# Side-chain replacements in a minibinder against copper resistance protein CopC

The target is copper resistance protein CopC from Pseudomonadota.

Target sequence: MTRLMWTVPAVMAALMLMLPHSLLAHAQQEGSDPAHESMIDGSPEQIAVWFDHEMRLTFFEVSGPNGPVDLRQRPGRTPVSRFETAPSNALTPGEYTVRWRGLAEDGHTMFDEFYFTVR

Starting binder sequence: DNEEDAYLKELLEIIVDMIEFQLDTGINPRLEISKKAYKKLRKKIKKLAKKYGVAFVVEEASKDNVYVIVVPA

Predicted starting complex, target first:
């Protein structure tokens, strides 16, 4: 008959920390290779991102002047503090955007991006 | 338009990732989205809840935003 999928009442969030939302969105990414907003000569040998906590990455994509970039490996299901991959083929000159998504161990969903330019 | 549709589609992909995380770990993940986006996704979120056998809790985060939280059914 009816499966009751009620909108649940407001549940007291078991928040791990009372952090500002903008800090959570930005502070989780500690760095990247290539560095954010960098200009590099030639194709990078690796593309990497790292965090101040372990992240279960669910999405990691690179796009550039010719669209999506094929990568040698995708994120696994295991939480990591650093993920690195490499382009399957040398990147041509242009601007590249790296976008990632993940879940911290406390359940907070994080996502961000960084940019670099290949000369 | 196409840009808004792409963004909403991305949010649904994230929500599926959250469902899989909850089912794998037992931890209740959360995502902050605008109230406007939530209203547009509400029906699809309910469909996802039914499909995967989970439920969603929606909490106010700010004047313009809510948390969407995946919990057990």
């Amino acid at each position: 008959m009816t499966r009751l999928m009620w909108t649940v009442p407001a549940v007291m969030a078991a928040l791990m920390l009372m952090l500002p939302h903008s800090l959570l969105a930005h502070a989780q990414q500690e760095g990247s290779d290539p560095a954010h907003e960098s200009m590099i000569d030639g194709s990078p040998e690796q593309i990497a991102v790292w965090f101040d906590h372990e992240m279960r990455l669910t999405f990691f994509e690179v796009s550039g002047p010719n669209g999506p970039v094929d990568l040698r490996q995708r994120p696994g299901r295991t939480p990591v503090s650093r993920f690195e991959t490499a382009p399957s083929n040398a990147l041509t000159p242009g601007e590249y955007t790296v976008r990632w998504r993940g879940l911290a161990e406390d359940g907070h969903t994080m996502f961000d991006e960084f940019y670099f330019t290949v000369r | 338009d196409n840009e808004e549709d792409a963004y909403l589609k991305e949010l649904l992909e994230i929500i599926v990732d959250m469902i899989e995380f909850q089912l794998d770990t037992g931890i209740n993940p959360r995502l902050e989205i605008s109230k406007k986006a939530y209203k547009k996704l509400r029906k699809k979120i309910k469909k996802l809840a039914k499909k995967y056998g989970v439920a969603f809790v929606v909490e106010e985060a700010s004047k313009d935003n809510v948390y969407v939280i995946v919990v057990p059914a």

All structures, and the effect of every replacement, are computational predictions rather than measurements.

## The first helix, the first strand and their periphery

The first candidate combines Glu32Gln in the binder's first strand with Lys46Gly in its second helix. Neither original residue has a steady contact with the target. Predicted binding is essentially unchanged. The new residues also find no lasting partner, and the starting design remains the current lead.

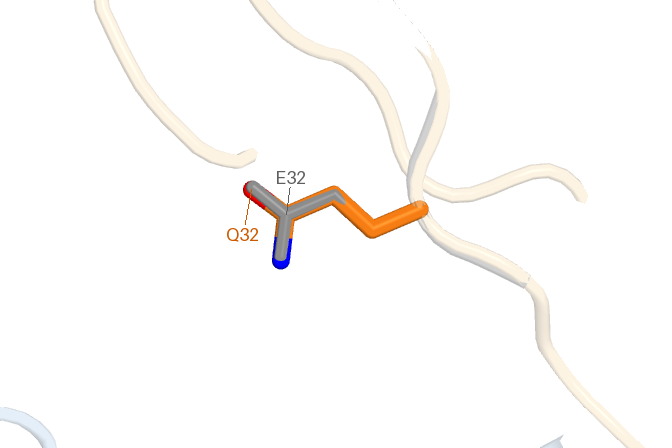
Glu32Gln, with the old side chain in gray overlaid on the new pose and the new one in orange; target residues, blue in close-ups, are too distant to appear. Each close-up shows one of several predicted models, with close polar atoms joined by dashes; the discussion ignores those that don't recur across predictions.

Asp17Tyr, in the first helix, is paired with Leu31His, in the first strand. Asp17 hydrogen-bonds to and rests against target Thr58, while Leu31 lies on target Thr109. Predicted affinity falls, and the binder cannot be placed reliably. A bulky ring at position 17 or a polar group at 31 could disturb these contacts, but the effects cannot be separated.

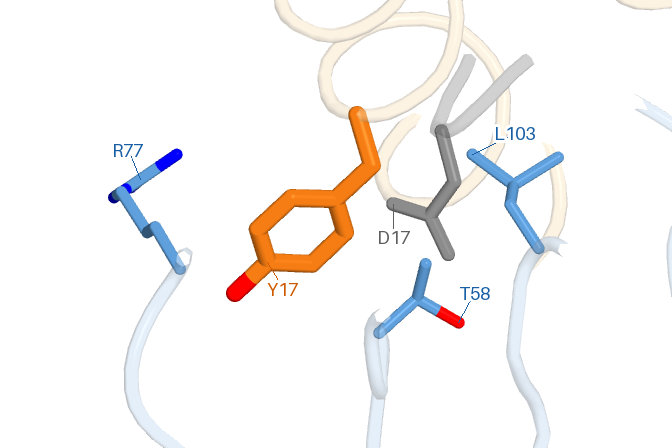
Asp17Tyr beside target Thr58, Arg77 and Leu103.

Val54Ile enlarges a binder loop residue that has no regular target contact. The modelled interaction is about as strong as before. Although the pose shifts, Ile54 does not engage the target, and the replacement is not kept.

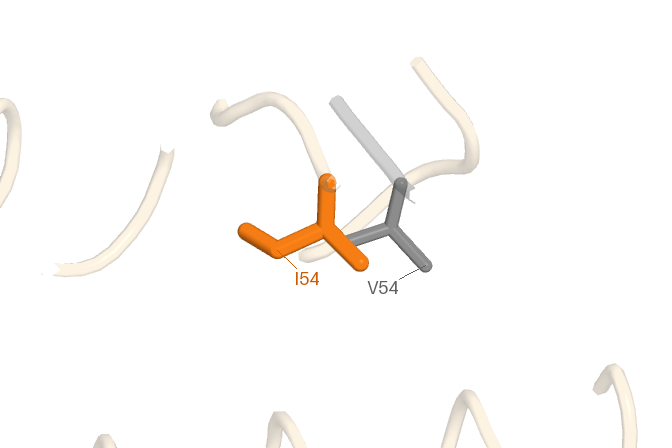
Val54Ile, with no target residue near enough to draw.

Glu10Asp shortens a first-helix residue that forms salt bridges with target Arg99 and Arg101 and packs against the latter. Predicted affinity holds steady, and the current lead stays. Asp10 retains only the bridge to Arg101, suggesting that the other contacts add little here.

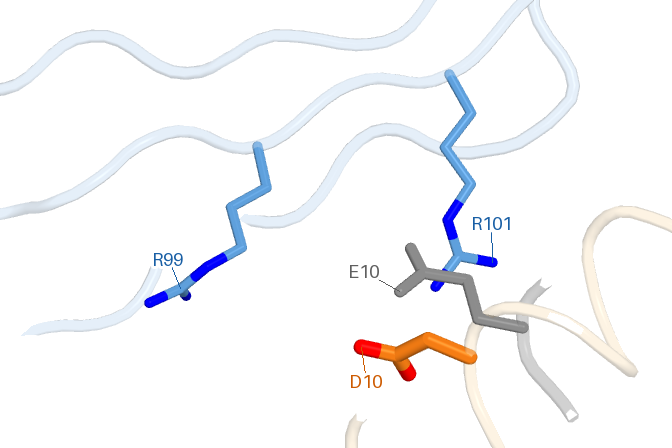
Glu10Asp with target Arg99 and Arg101.

Ile27Tyr alters the loop before the binder's first strand, where isoleucine grazes target Glu105, Asp106 and Gly107. This candidate is expected to be a weaker binder. No dependable pose emerges, possibly because tyrosine is too large to fit against this turn of the target.

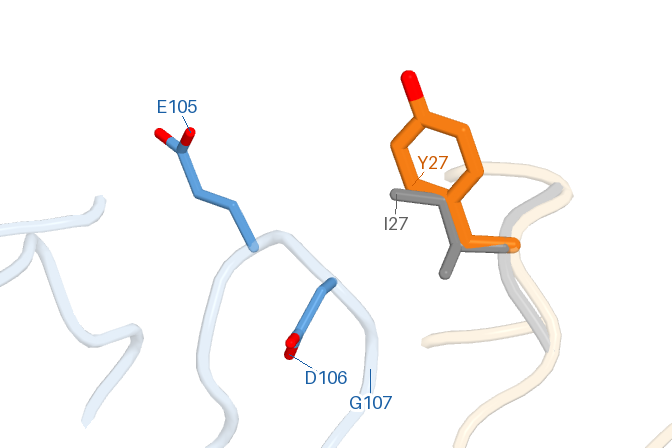
Ile27Tyr overlaid on the earlier pose, near target Glu105, Asp106 and Gly107.

The next candidate carries Ile14Asp in the first helix and Glu59Arg in the second strand. Ile14 leans on target Arg101, whereas Glu59 has no steady partner. The modelled interaction gets weaker, and the binder's placement becomes uncertain. Loss of nonpolar packing at position 14 is a plausible cause, even though aspartate complements arginine's charge, but neither replacement is tested alone.

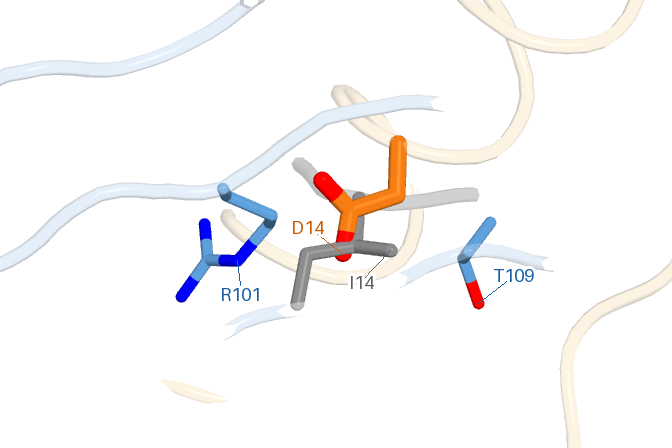
Ile14Asp near target Arg101 and Thr109.

Val57Arg puts a charge on the binder's second strand, at a site without sustained target contact. Predicted binding is about the same. The pose moves, but Arg57 gains no consistent partner and is not carried forward.

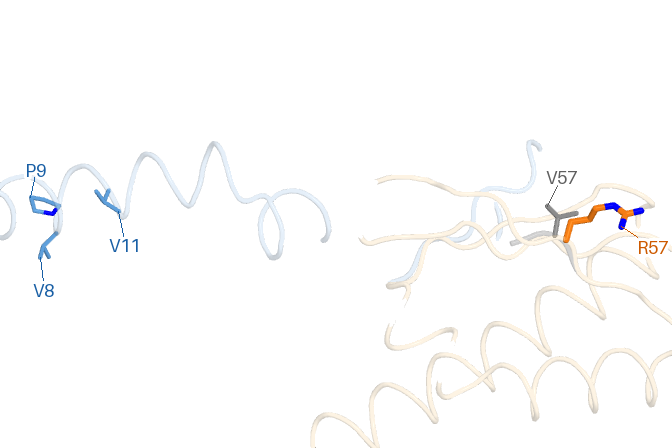
Val57Arg with target Val8, Pro9 and Val11.

Glu10Asp returns alongside Glu32Ile. In the current lead, Glu10 bridges to target Arg99 and Arg101, and Glu32 is unengaged. There is no appreciable change in predicted affinity, and neither replacement is kept. Asp10 again pairs with Arg101 alone, while Ile32 forms no steady contact.

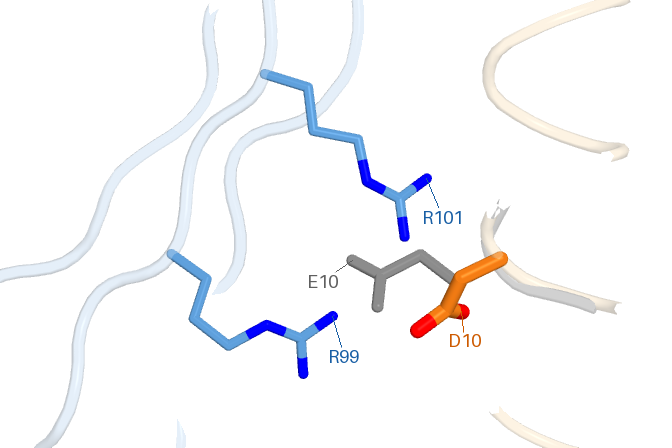
Glu10Asp beside target Arg99 and Arg101.

Glu32Ser places a small polar residue at the same unengaged strand position. The modelled interaction is comparable in strength, so the starting design is still the current lead. The pose shifts without giving Ser32 a lasting contact. With glutamine, isoleucine and serine all tolerated, this position appears to matter little.

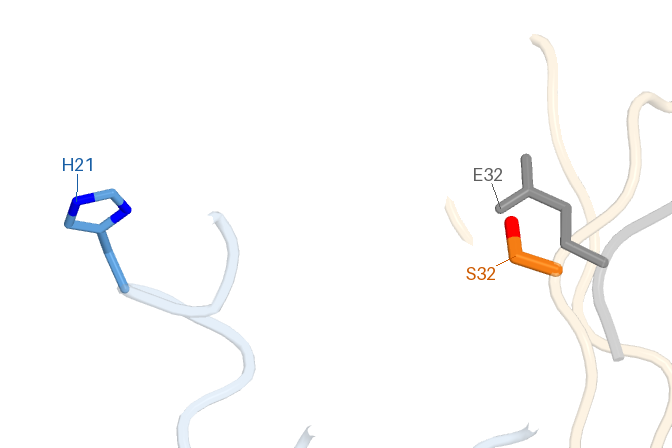
Glu32Ser near target His21.

## The helix face and the adjoining loop

Ile14Met and Glu20Asp both lie in the binder's first helix, where Ile14 packs against target Arg101 and Glu20 has no stable contact. Together they are predicted to boost binding, and this candidate becomes the current lead. Met14 reaches target Phe111 as well as Arg101, and Asp20 forms salt bridges with target Arg56 and Arg77. Flexible methionine may cover more nonpolar surface, while the shorter acid may position its charge better; either or both could account for the gain.

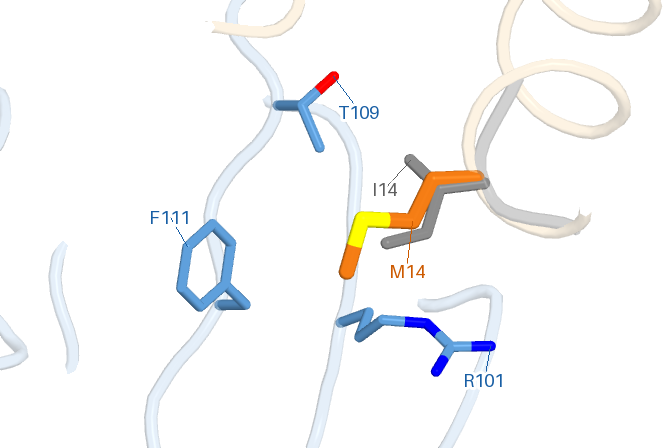
Ile14Met with target Arg101, Thr109 and Phe111, the old binder overlaid on the new pose.

Glu10Gln is combined with Phe21Trp, further along the same helix. Glu10 now packs and pairs with target Arg101, and Phe21 sits against target Arg56, Leu103 and Gly107. Predicted binding is much weaker, with no trustworthy pose. The larger indole may not fit the phenylalanine's site, although neutralizing position 10 could also contribute.

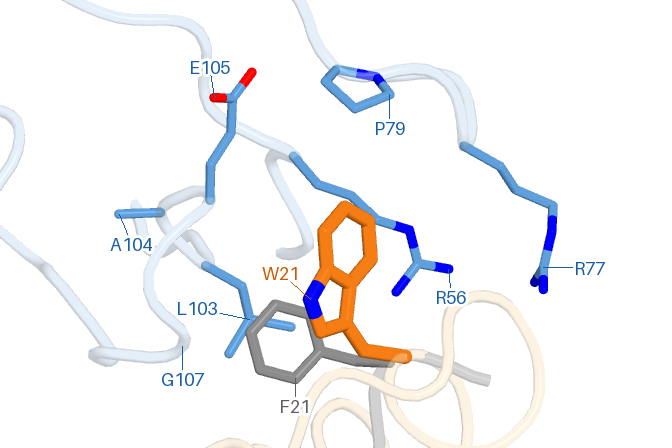
Phe21Trp among target residues including Arg56, Leu103, Glu105 and Gly107.

Glu10Met replaces the acid paired with target Arg101, while Ile27Val trims the loop residue that skims target Glu105, Asp106 and Gly107. Predicted affinity rises, and both replacements enter the current lead. Met10 lies against Arg101 without a salt bridge, Val27 settles on Asp106, and binder Pro29 gains contact with target Leu103. The smaller valine may let the loop seat more closely. Credit cannot be divided, but a charge at position 10 appears dispensable.

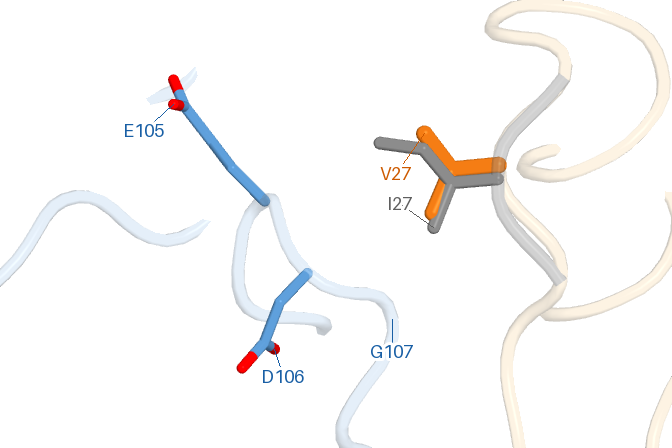
Ile27Val beside target Glu105, Asp106 and Gly107.

Met10Val and Asp24Leu alter opposite ends of the helix's contact face. Met10 rests on target Arg101, and Asp24 bridges to target Arg56 and Arg77. The modelled interaction gets far weaker. The pose shifts, and both new residues only brush their predecessors' partners. Valine probably lacks methionine's reach, and leucine cannot balance the arginines' charge.

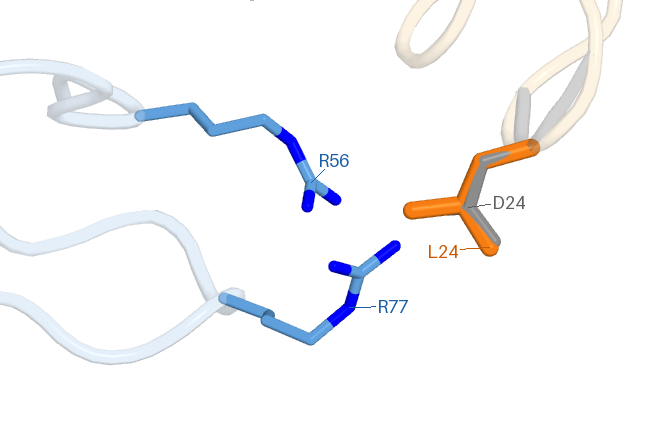
Asp24Leu with target Arg56 and Arg77, the old binder superimposed on the new pose.

Phe21Tyr adds a hydroxyl to a ring that, in the current lead, contacts target Arg56, Leu103, Glu105 and Gly107. The replacement is predicted to diminish binding. Tyr21 keeps only Arg56 and Leu103, and binder Val27 loses its packing against target Asp106. The site seems to have little room beyond a phenyl ring, which would also fit the tryptophan candidate.

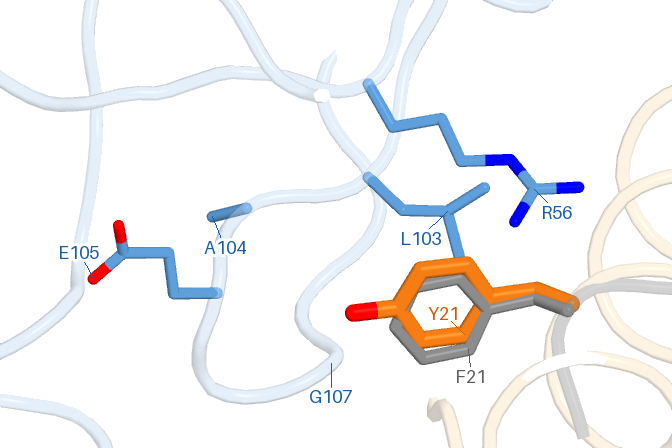
Phe21Tyr with target Arg56, Leu103, Ala104, Glu105 and Gly107.

Asp17Arg accompanies the reversion Val27Ile. Asp17 hydrogen-bonds to target Thr58, and Val27 lies against target Asp106. Predicted binding is weaker. Arg17 still touches Thr58 but lacks the hydrogen bond, and Ile27 makes only glancing contacts. Binder Phe21 and Pro29 lose target Glu105 and Leu103 respectively, although binder Met14 gains target Thr109. The missing bond, added positive charge near an arginine-rich surface and a looser loop are all possible causes.

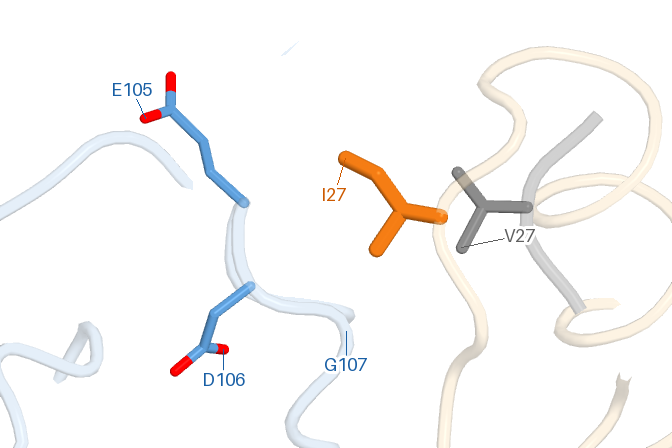
Val27Ile near target Glu105, Asp106 and Gly107.

## The arginine pair and the strand edge

Asp20Tyr is tested with Arg30Glu, in the binder's first strand. Asp20 bridges to target Arg56 and Arg77, while the Arg30 backbone hydrogen-bonds to target Gly107 and Thr109. Predicted affinity falls sharply. Tyr20 scarcely reaches Arg56, and Glu30 loses the backbone-to-backbone bond with Thr109 while retaining the other hydrogen bonds. Both the lost salt bridges and the reduced strand pairing may contribute.

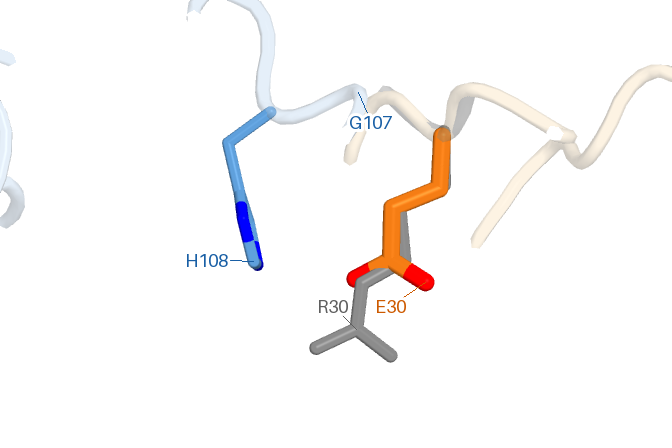
Arg30Glu with target Gly107 and His108, the old binder overlaid on the new pose.

Asp24Asn exchanges the other acid that pairs with target Arg56 and Arg77 for a neutral amide. The candidate is expected to be a much weaker binder. Asn24 forms neither salt bridge and has only marginal contact with Arg77. Because the two side chains are similar in size, charge is the likely requirement, consistent with the earlier leucine candidate.

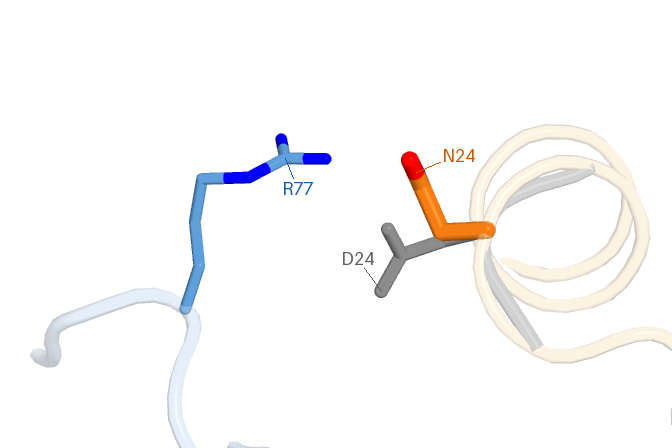
Asp24Asn near target Arg77, the old binder superimposed on the new pose.

Arg30Phe changes a strand residue that, in the current lead, holds target Gly107 and Thr109 through backbone hydrogen bonds. The modelled interaction gets stronger, and the replacement is kept. Phe30 preserves those bonds and packs against target His21, Gly107 and His108, although binder Phe21 loses contact with target Glu105. The ring probably adds a snug side-chain fit to the existing strand pairing.

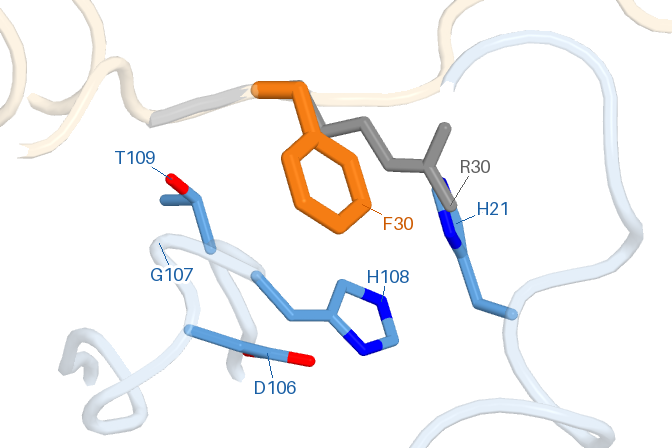
Arg30Phe with target His21, Asp106, Gly107, His108 and Thr109, the old binder overlaid on the new pose.

## The interface as a whole

The best design carries Glu10Met, Ile14Met, Glu20Asp, Ile27Val and Arg30Phe, and is expected to be a much stronger binder than the starting design.

Final binder sequence: DNEEDAYLKMLLEMIVDMIDFQLDTGVNPFLEISKKAYKKLRKKIKKLAKKYGVAFVVEEASKDNVYVIVVPA

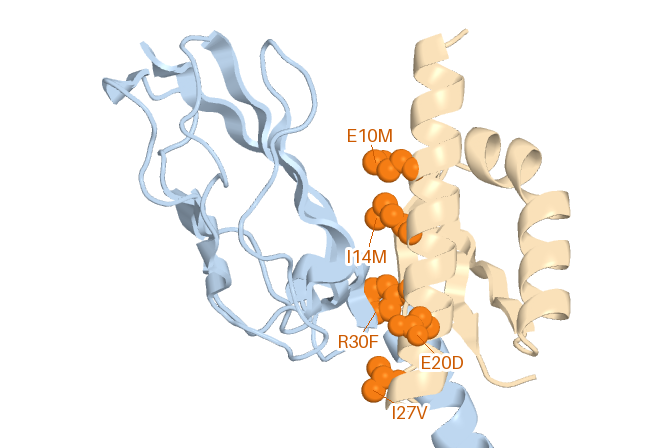
The final complex, with the target in pale blue, the binder in pale orange and side chains that differ from the start as orange spheres.

The predictions favor a helix that presents aspartates at binder positions 20 and 24 to target Arg56 and Arg77, with the clearest evidence for the charge at 24. Between them, binder Phe21 fits against target Arg56, Leu103 and Gly107. Earlier in the helix, binder Asp17 hydrogen-bonds to target Thr58. Methionines at 10 and 14 cover target Arg101 and Phe111, though each was introduced with a second replacement, and the unvaried binder Glu13 supplies a salt bridge to that arginine.

Beyond the helix, the favored binder has a compact valine at 27 against target Asp106, a backbone paired with target Gly107 and Thr109, and an aromatic ring at 30 beside target His21 and His108. The replacements tried at binder positions 32, 46, 54 and 57 make little predicted difference. The predictions argue against neutralizing Asp24, enlarging Phe21 or placing a bulky ring at 27. Less certainly, because the evidence comes from paired replacements, they also disfavor large residues at 17 or 20, an acid at 14 or 30, valine at 10 and histidine at 31.